# A nanobody against a DUF190 domain-containing protein

The nanobody covers a patch of this DUF190 domain-containing protein where a helix lies alongside a β-strand, with a short loop joining them. Hydrophobic side chains fill the space between the two, bordered by charged groups on the helix and exposed backbone along the strand.

Target: MKVETQGVLLRMFIGESDQYRGMPLYHAIVLKIRELGMSGATVLRGVEGFGAHSRIHTANILRLSQDLPIVIEVIDTEERIRRLVEYLDRMVPEGLLMTVEGVRIIRYARTPGEGKGTPGQEKG

Starting nanobody: DVQLVESGGGLVQAGGSLRVSCAASGRTSSIQAMGWFRQAPGKEREFVAAIQWILGITYYADSVKGRFTISRDSAKNTVYLQMNSLKPEDTAVYYCAAGEFLYLKRKGLERFYDYWGQGTQVTVSS

In silico complex, binder last:
Amino acid sequence: MKVETQGVLLRMFIGESDQYRGMPLYHAIVLKIRELGMSGATVLRGVEGFGAHSRIHTANILRLSQDLPIVIEVIDTEERIRRLVEYLDRMVPEGLLMTVEGVRIIRYARTPGEGKGTPGQEKG
Amino acid sequence: DVQLVESGGGLVQAGGSLRVSCAASGRTSSIQAMGWFRQAPGKEREFVAAIQWILGITYYADSVKGRFTISRDSAKNTVYLQMNSLKPEDTAVYYCAAGEFLYLKRKGLERFYDYWGQGTQVTVSS
Repeated sequence: MKVETQGVLLRMFIGESDQYRGMPLYHAIVLKIRELGMSGATVLRGVEGFGAHSRIHTANILRLSQDLPIVIEVIDTEERIRRLVEYLDRMVPEGLLMTVEGVRIIRYARTPGEGKGTPGQEKG
Repeated sequence: DVQLVESGGGLVQAGGSLRVSCAASGRTSSIQAMGWFRQAPGKEREFVAAIQWILGITYYADSVKGRFTISRDSAKNTVYLQMNSLKPEDTAVYYCAAGEFLYLKRKGLERFYDYWGQGTQVTVSS
């Protein structure tokens, strides 16, 4: 069964070395998202990026890199995303770059009764 | 590309009200924020108000809080600035601006807006 609802995707762009009260900013944001009971968050590490006045940023597996771009993605209801953005406005002293998009959320659930009685992986 | 066209400026008596609007056209799906700046003769352009396009969160300069209201009509890709209790100090060219990103704490800096209208004159007589 397919369930489709409307939601909002928030993307936040920060530096890997940005800090909040002695911890990485990206971690602090994820902790707050969890504290607010939101649906979840995904943290993505950029391998290369370019800003308006900055140089190309590249990932280095050996951790010799500079301030690499981090993207945090959250998908939730408009109300929960709005609440998060308002909190971040108070939390982040130096500013936070973001984009907001409307999205359709599609979930697939198994039809009741399908897959019943398929034990075939047992060998004992 | 986004094009912004302001309208609704004019002459109004002190204490009066005026509504300016700004219609966006072109590649408007990229817009994350729209806002208003103003520039009086001999002064630098200054922030007035902004609205985050999807969430509707609003921001105001301290000098206009309580008197001005920014709003949007998503179906028309149009932002409005309702200006009440106007003062001679509000006399300026009002510019509509739109940005492809929202910068928290930085939304009042004009360099973070990608597109600008031509401006509409608002004159408040004493």

Numbering is sequential along each chain rather than by an antibody scheme. All structures and binding outcomes here come from computation, not experiment. Each step makes swaps in the template, the best nanobody so far, and is compared with it.

At the outset, the binder's CDR2 rests on target helix residues Ile81, Arg82, Val85 and Glu86, while CDR1 meets strand residues Thr99 and Val100. CDR3 pairs backbone to backbone with target Leu96 and Met98 and reaches Asp89 on the helix.

## The helix face and the neighbouring strand

With Y59I and Y103L, predicted affinity falls. Binder residue 59 loses its faint touch on target Asp89, and residue 103 moves from target Leu97 to Gly95. The whole pose shifts, trading binder Leu55's packing on target Arg82 and Val85 for Glu78. The tyrosines may help set the orientation, though their roles are not separated here.

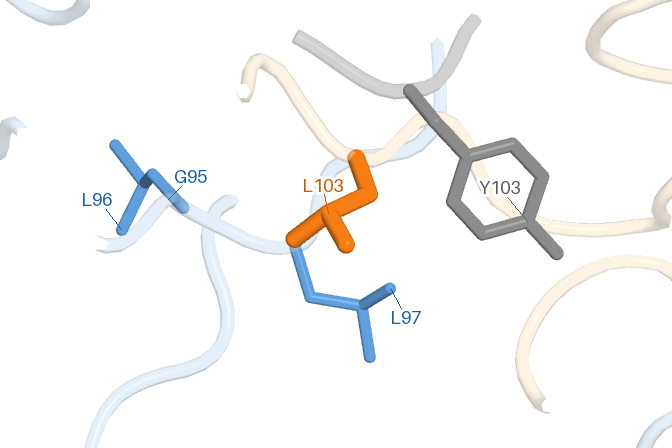
Y103L beside target Gly95, Leu96 and Leu97, with the old side chain gray, the new one orange and target residues blue. The close-ups each come from a single predicted structure, whose polar contacts are dashed; the text counts only contacts that most of the models share.

Q32L with L55Y is expected to be a much weaker binder, and yields no reliable pose. In the template, binder Gln32 hydrogen-bonds to the target's Val100 backbone, which a leucine side chain cannot do. Binder Leu55 nestles among target Ile81, Arg82, Val85 and Val100, where tyrosine may be too large.

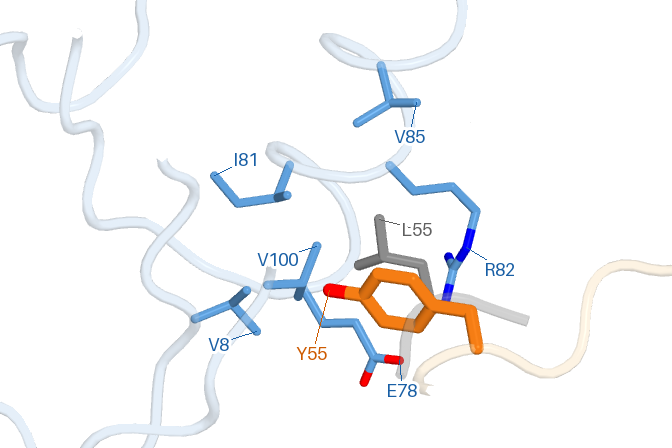
L55Y among target Ile81, Arg82, Val85 and Val100.

The combination Q52M, F101Y, L104Y and K107H leaves predicted affinity about level, so the template stays. Binder Tyr104 keeps the backbone pairing with target Leu96 and adds hydrogen bonds to the helix backbone at Val85 and Asp89. Binder His107 loses the lysine's salt bridge to Asp89, so gains and losses may cancel.

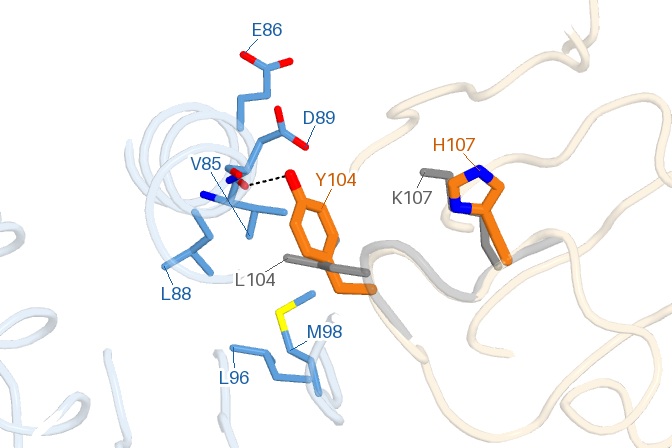
L104Y and K107H near target Val85, Leu88, Asp89 and Met98.

When L55Y is paired with Y103R, predicted affinity falls sharply. Again the complex cannot be placed with confidence. The shared swap casts suspicion on a bulky ring at binder position 55, although it is never tested alone.

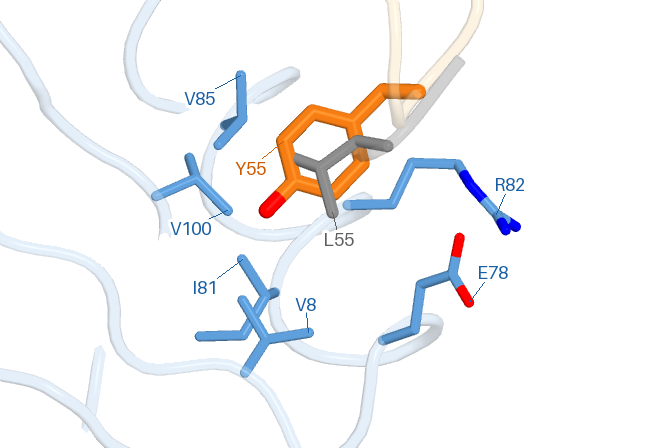
L55Y with target Glu78, Ile81, Arg82, Val85 and Val100.

Predicted affinity decreases with I57N and Y59N. Binder Ile57 lies across target Arg82, Val85 and Glu86, whereas asparagine reaches only Arg82, and Asn59 makes no lasting contact. A short amide is probably a poor cover for this partly hydrophobic helix face.

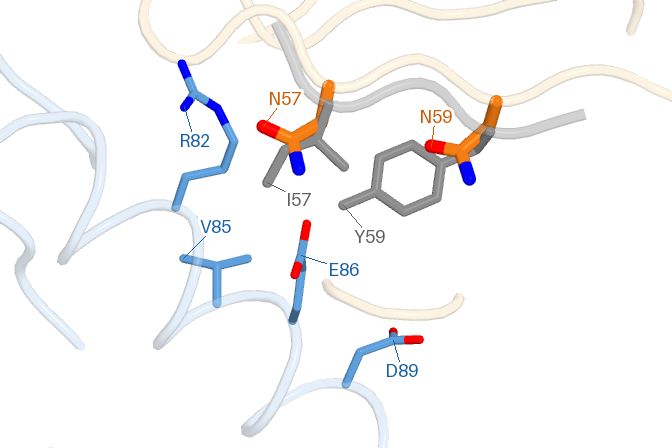
I57N and Y59N opposite target Arg82, Val85, Glu86 and Asp89.

## The strand edge

The design with Q32N and R106K is expected to be a stronger binder and becomes the template. Binder Asn32 retains the hydrogen bond to the target's Val100 backbone with a shorter side chain, which may cost less flexibility to hold in place. Binder Lys106 gives up arginine's hydrogen bond to the target's Glu94 backbone, so the contacts alone do not explain the gain.

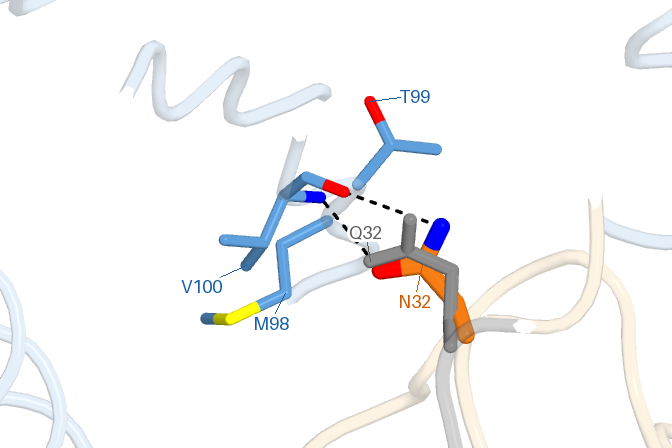
Q32N beside target Met98, Thr99 and Val100.

Predicted affinity holds roughly steady with I57L, Y59H, L102F and L104S, which are not kept. Binder Ser104 loses leucine's packing between helix and strand but adds a hydrogen bond to the target's Leu96 backbone. Both it and binder Phe102 preserve the strand pairing, which is made by main-chain atoms and may explain the tolerance.

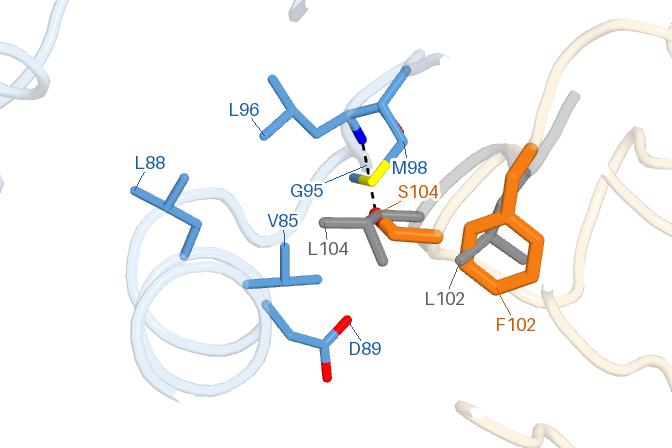
L104S and L102F near target Leu88, Asp89, Leu96 and Met98.

Q52L, E100T, L102I and F112S together make predicted affinity rise, and all four enter the template. Binder Ile102 still pairs with and packs against target Met98, and its β-branched side chain suits a strand conformation. The other three have little or no target contact, though binder Ile54 now reaches target Glu101 and binder Lys105 reaches Glu94. No single swap can be credited.

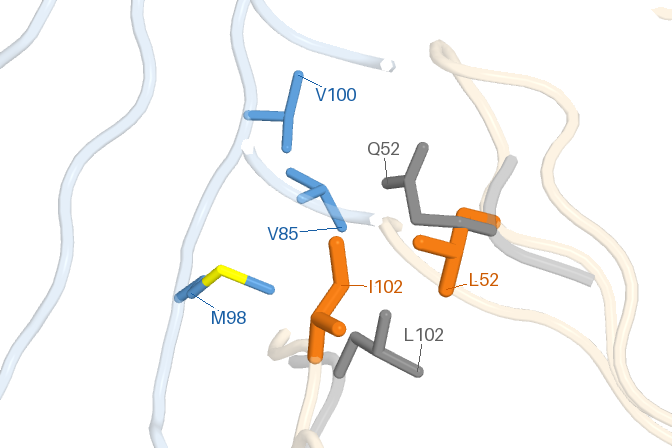
L102I and Q52L near target Val85, Met98 and Val100.

With Y103G and R111Y, predicted affinity decreases steeply. Binder Gly103 only grazes target Leu97, which the tyrosine covered, and binder Leu104 slips off target Leu88. Glycine may also loosen the paired strand. New packing between binder Tyr111 and target His57 does not rescue the design.

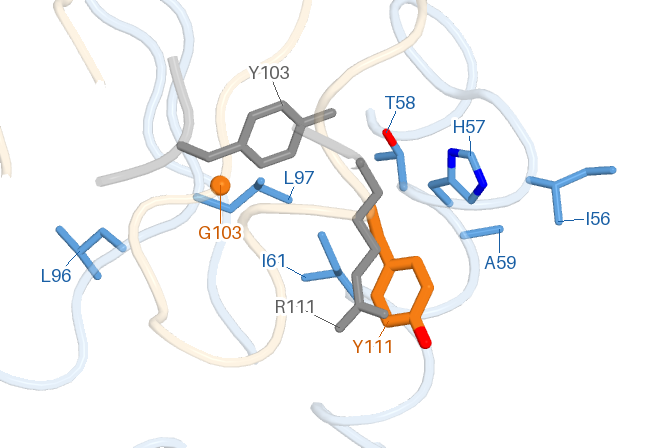
Y103G and R111Y with target His57, Leu96 and Leu97.

N32L, L52I, I57M and L104F give what is expected to be a far weaker binder. Binder Leu32 cannot make the hydrogen bond to target Val100. Binder Phe104 packs only on target Leu96, losing the backbone pairing and the contacts with Leu88, Asp89 and Met98. Since tyrosine fitted here earlier, ring size alone is an unlikely cause.

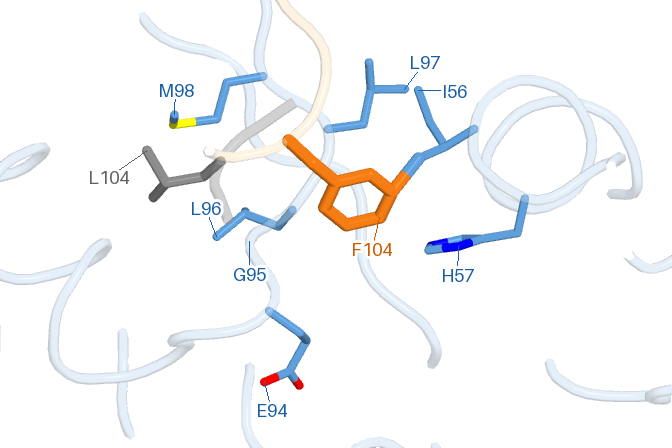
L104F beside target Leu96, Leu97 and Met98.

Predicted affinity drops a long way with F101T and I102V. Binder Thr101 loses the ring's packing on target Leu97 and Thr99, while binder Val102 keeps the same contacts with target Met98. Valine may fill that space less well than isoleucine, but the contacts do not settle which swap is responsible.

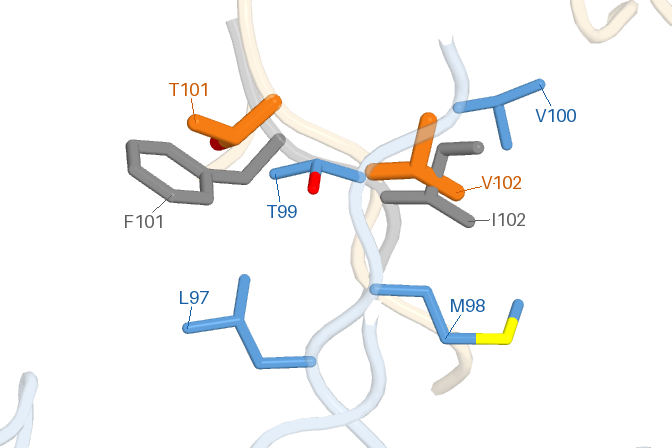
I102V and F101T along target Leu97, Met98, Thr99 and Val100.

## The connecting loop and the strand beside it

K105N with Y113W brings a large fall in predicted affinity. Binder Lys105 hydrogen-bonds to the target's Asp89 backbone and lies against Glu94 and Gly95, while the shorter asparagine bonds to the Pro93 backbone instead. Binder residue 113 has no stable target contact in either form, so any effect there is probably indirect.

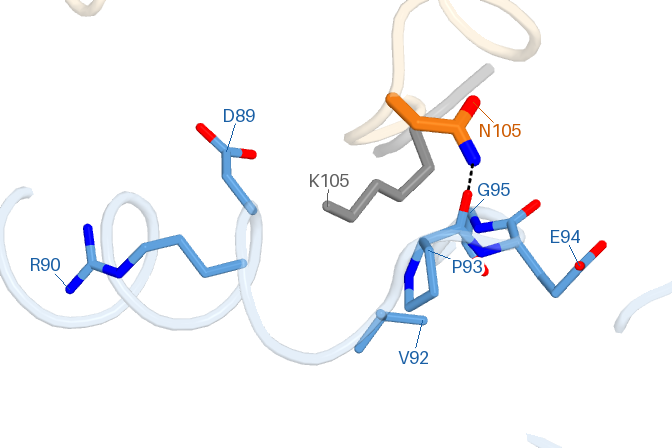
K105N near target Asp89, Pro93, Glu94 and Gly95.

The set N32M, F101W, L104D and K106Q is expected to be a much weaker binder, with no trustworthy pose. Methionine removes the binder's amide at position 32. Aspartate at 104 would bring a negative charge close to target Leu88, Met98 and the acidic Asp89, a plausible penalty among several.

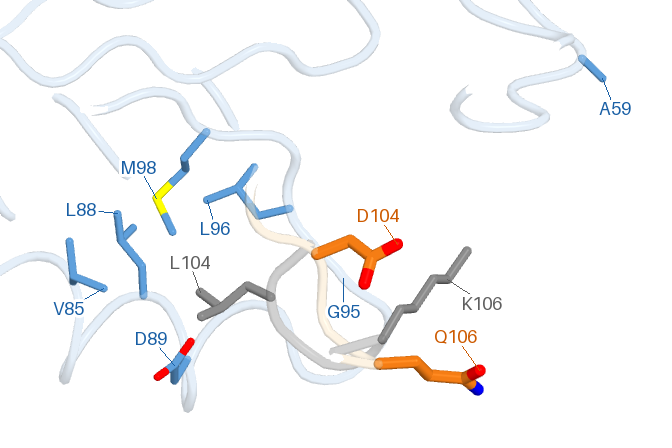
L104D and K106Q with target Ala59, Leu88, Asp89 and Met98.

With F101A and K107L, predicted affinity increases, and this becomes the template. Binder Ala101 merely brushes target Leu97, Met98 and Thr99, and Leu107 drops an already faint contact with target Asp89. The contacts offer no explanation for the gain. They do show that the ring at 101 is dispensable here, so its loss is an unconvincing account of the F101T and I102V result.

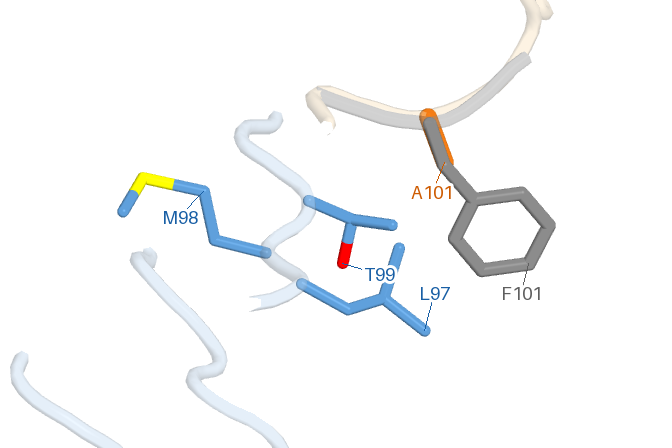
F101A beside target Leu97, Met98 and Thr99.

Predicted affinity is essentially unchanged by S29D, S30I, Y103R and K105G, and the template stays. Binder residues 29 and 30 remain off the target. Binder Arg103 packs on target Leu97 as tyrosine did, presumably through its long aliphatic stem, which further implicates L55Y in their earlier pairing. Binder Gly105 loses the hydrogen bond to target Asp89, while binder Leu104 gains packing on target Val85.

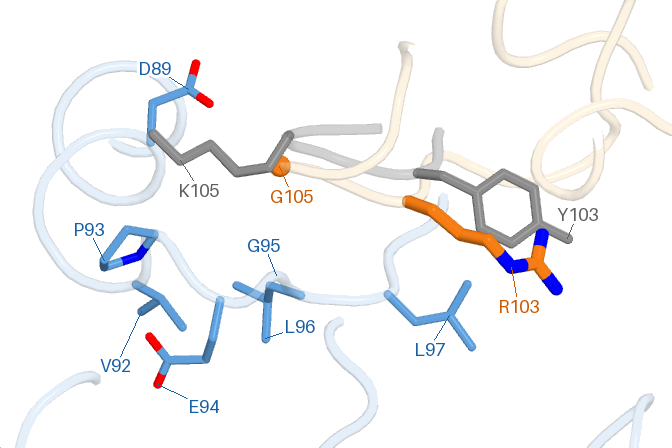
K105G and Y103R near target Asp89, Gly95 and Leu97.

A33V with K105G also leaves predicted affinity about the same and is not adopted. Binder Val33 makes no lasting target contact, and binder Leu104 again reaches target Val85. The lysine's hydrogen bond therefore seems expendable, so the decline with K105N and Y113W probably has another source.

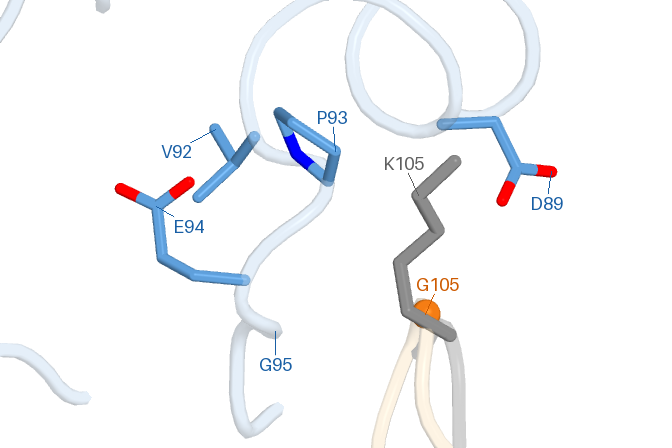
K105G beside target Asp89, Pro93 and Gly95.

Predicted affinity falls markedly with I54V and I102M. Binder Val54 keeps target Val100 but no longer reaches Glu101. Binder Met102 retains its pairing with target Met98 and even adds packing on Val100. The shorter reach at 54 or the loss of branching at 102 may matter, but these modest contact changes do not account for the size of the fall.

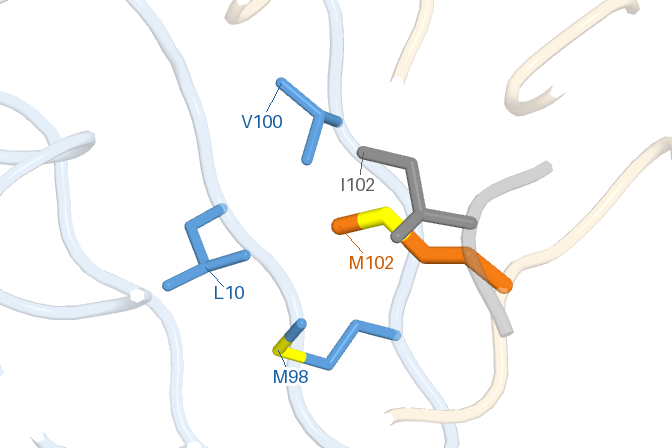
I102M near target Leu10, Met98 and Val100.

N32Q, T100H, I102L and K105F are expected to make a far weaker binder. Two of these swaps restore starting residues, and both keep their hydrogen bonds to the target strand. Binder His100 loses a faint touch on target Thr99, and binder Phe105 lies on target Leu88 and Asp89, without lysine's hydrogen bond or Gly95 contact. Because glycine is tolerated at 105, the ring's bulk or the other swaps are likelier causes than the lost bond.

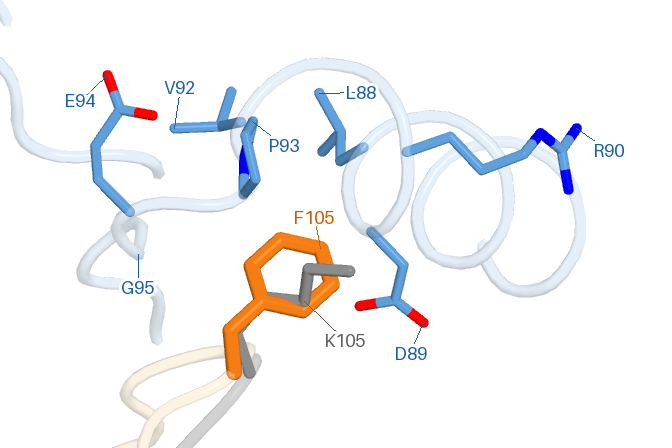
K105F near target Leu88, Asp89 and Gly95.

## What the target wants from a binder

The best design is the template that carries Q32N, Q52L, E100T, F101A, L102I, R106K, K107L and F112S. It has a confidently modelled interface and is expected to be a much stronger binder than the starting nanobody.

Final nanobody: DVQLVESGGGLVQAGGSLRVSCAASGRTSSINAMGWFRQAPGKEREFVAAILWILGITYYADSVKGRFTISRDSAKNTVYLQMNSLKPEDTAVYYCAAGTAIYLKKLGLERSYDYWGQGTQVTVSS

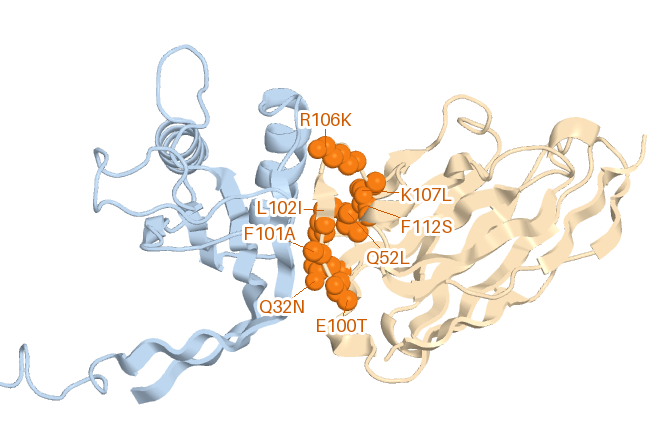
The whole final complex, with the target pale blue, the binder pale orange and side chains that differ from the start as orange spheres.

Because every step combines swaps, preferences at single positions remain inferences. Along the target strand, the predictions favor backbone pairing of binder residues 102 and 104 with Met98 and Leu96. They favor isoleucine at 102, leucine at 104, and asparagine at 32 to hydrogen-bond to the target's Val100 backbone. Binder position 103 suits a side chain long enough to cover target Leu97, such as tyrosine or arginine, while 101 can be as small as alanine.

Toward the helix, the predictions favor aliphatic CDR2 residues: binder Leu55 and Ile57 over target Arg82 and Val85, with Ile54 alongside on strand residues Val100 and Glu101. Binder Tyr59 and Lys105 hydrogen-bond to target Asp89, although glycine is tolerated at 105 and a salt bridge from 107 appears unnecessary.

The predictions argue against hydrophobic residues at binder position 32, tyrosine at 55, asparagine at 57 and 59, glycine at 103, aspartate or phenylalanine at 104, and asparagine or phenylalanine at 105. Even conservative changes to binder Ile54 and Ile102 deserve caution, since they accompany large predicted losses with little visible change in contacts.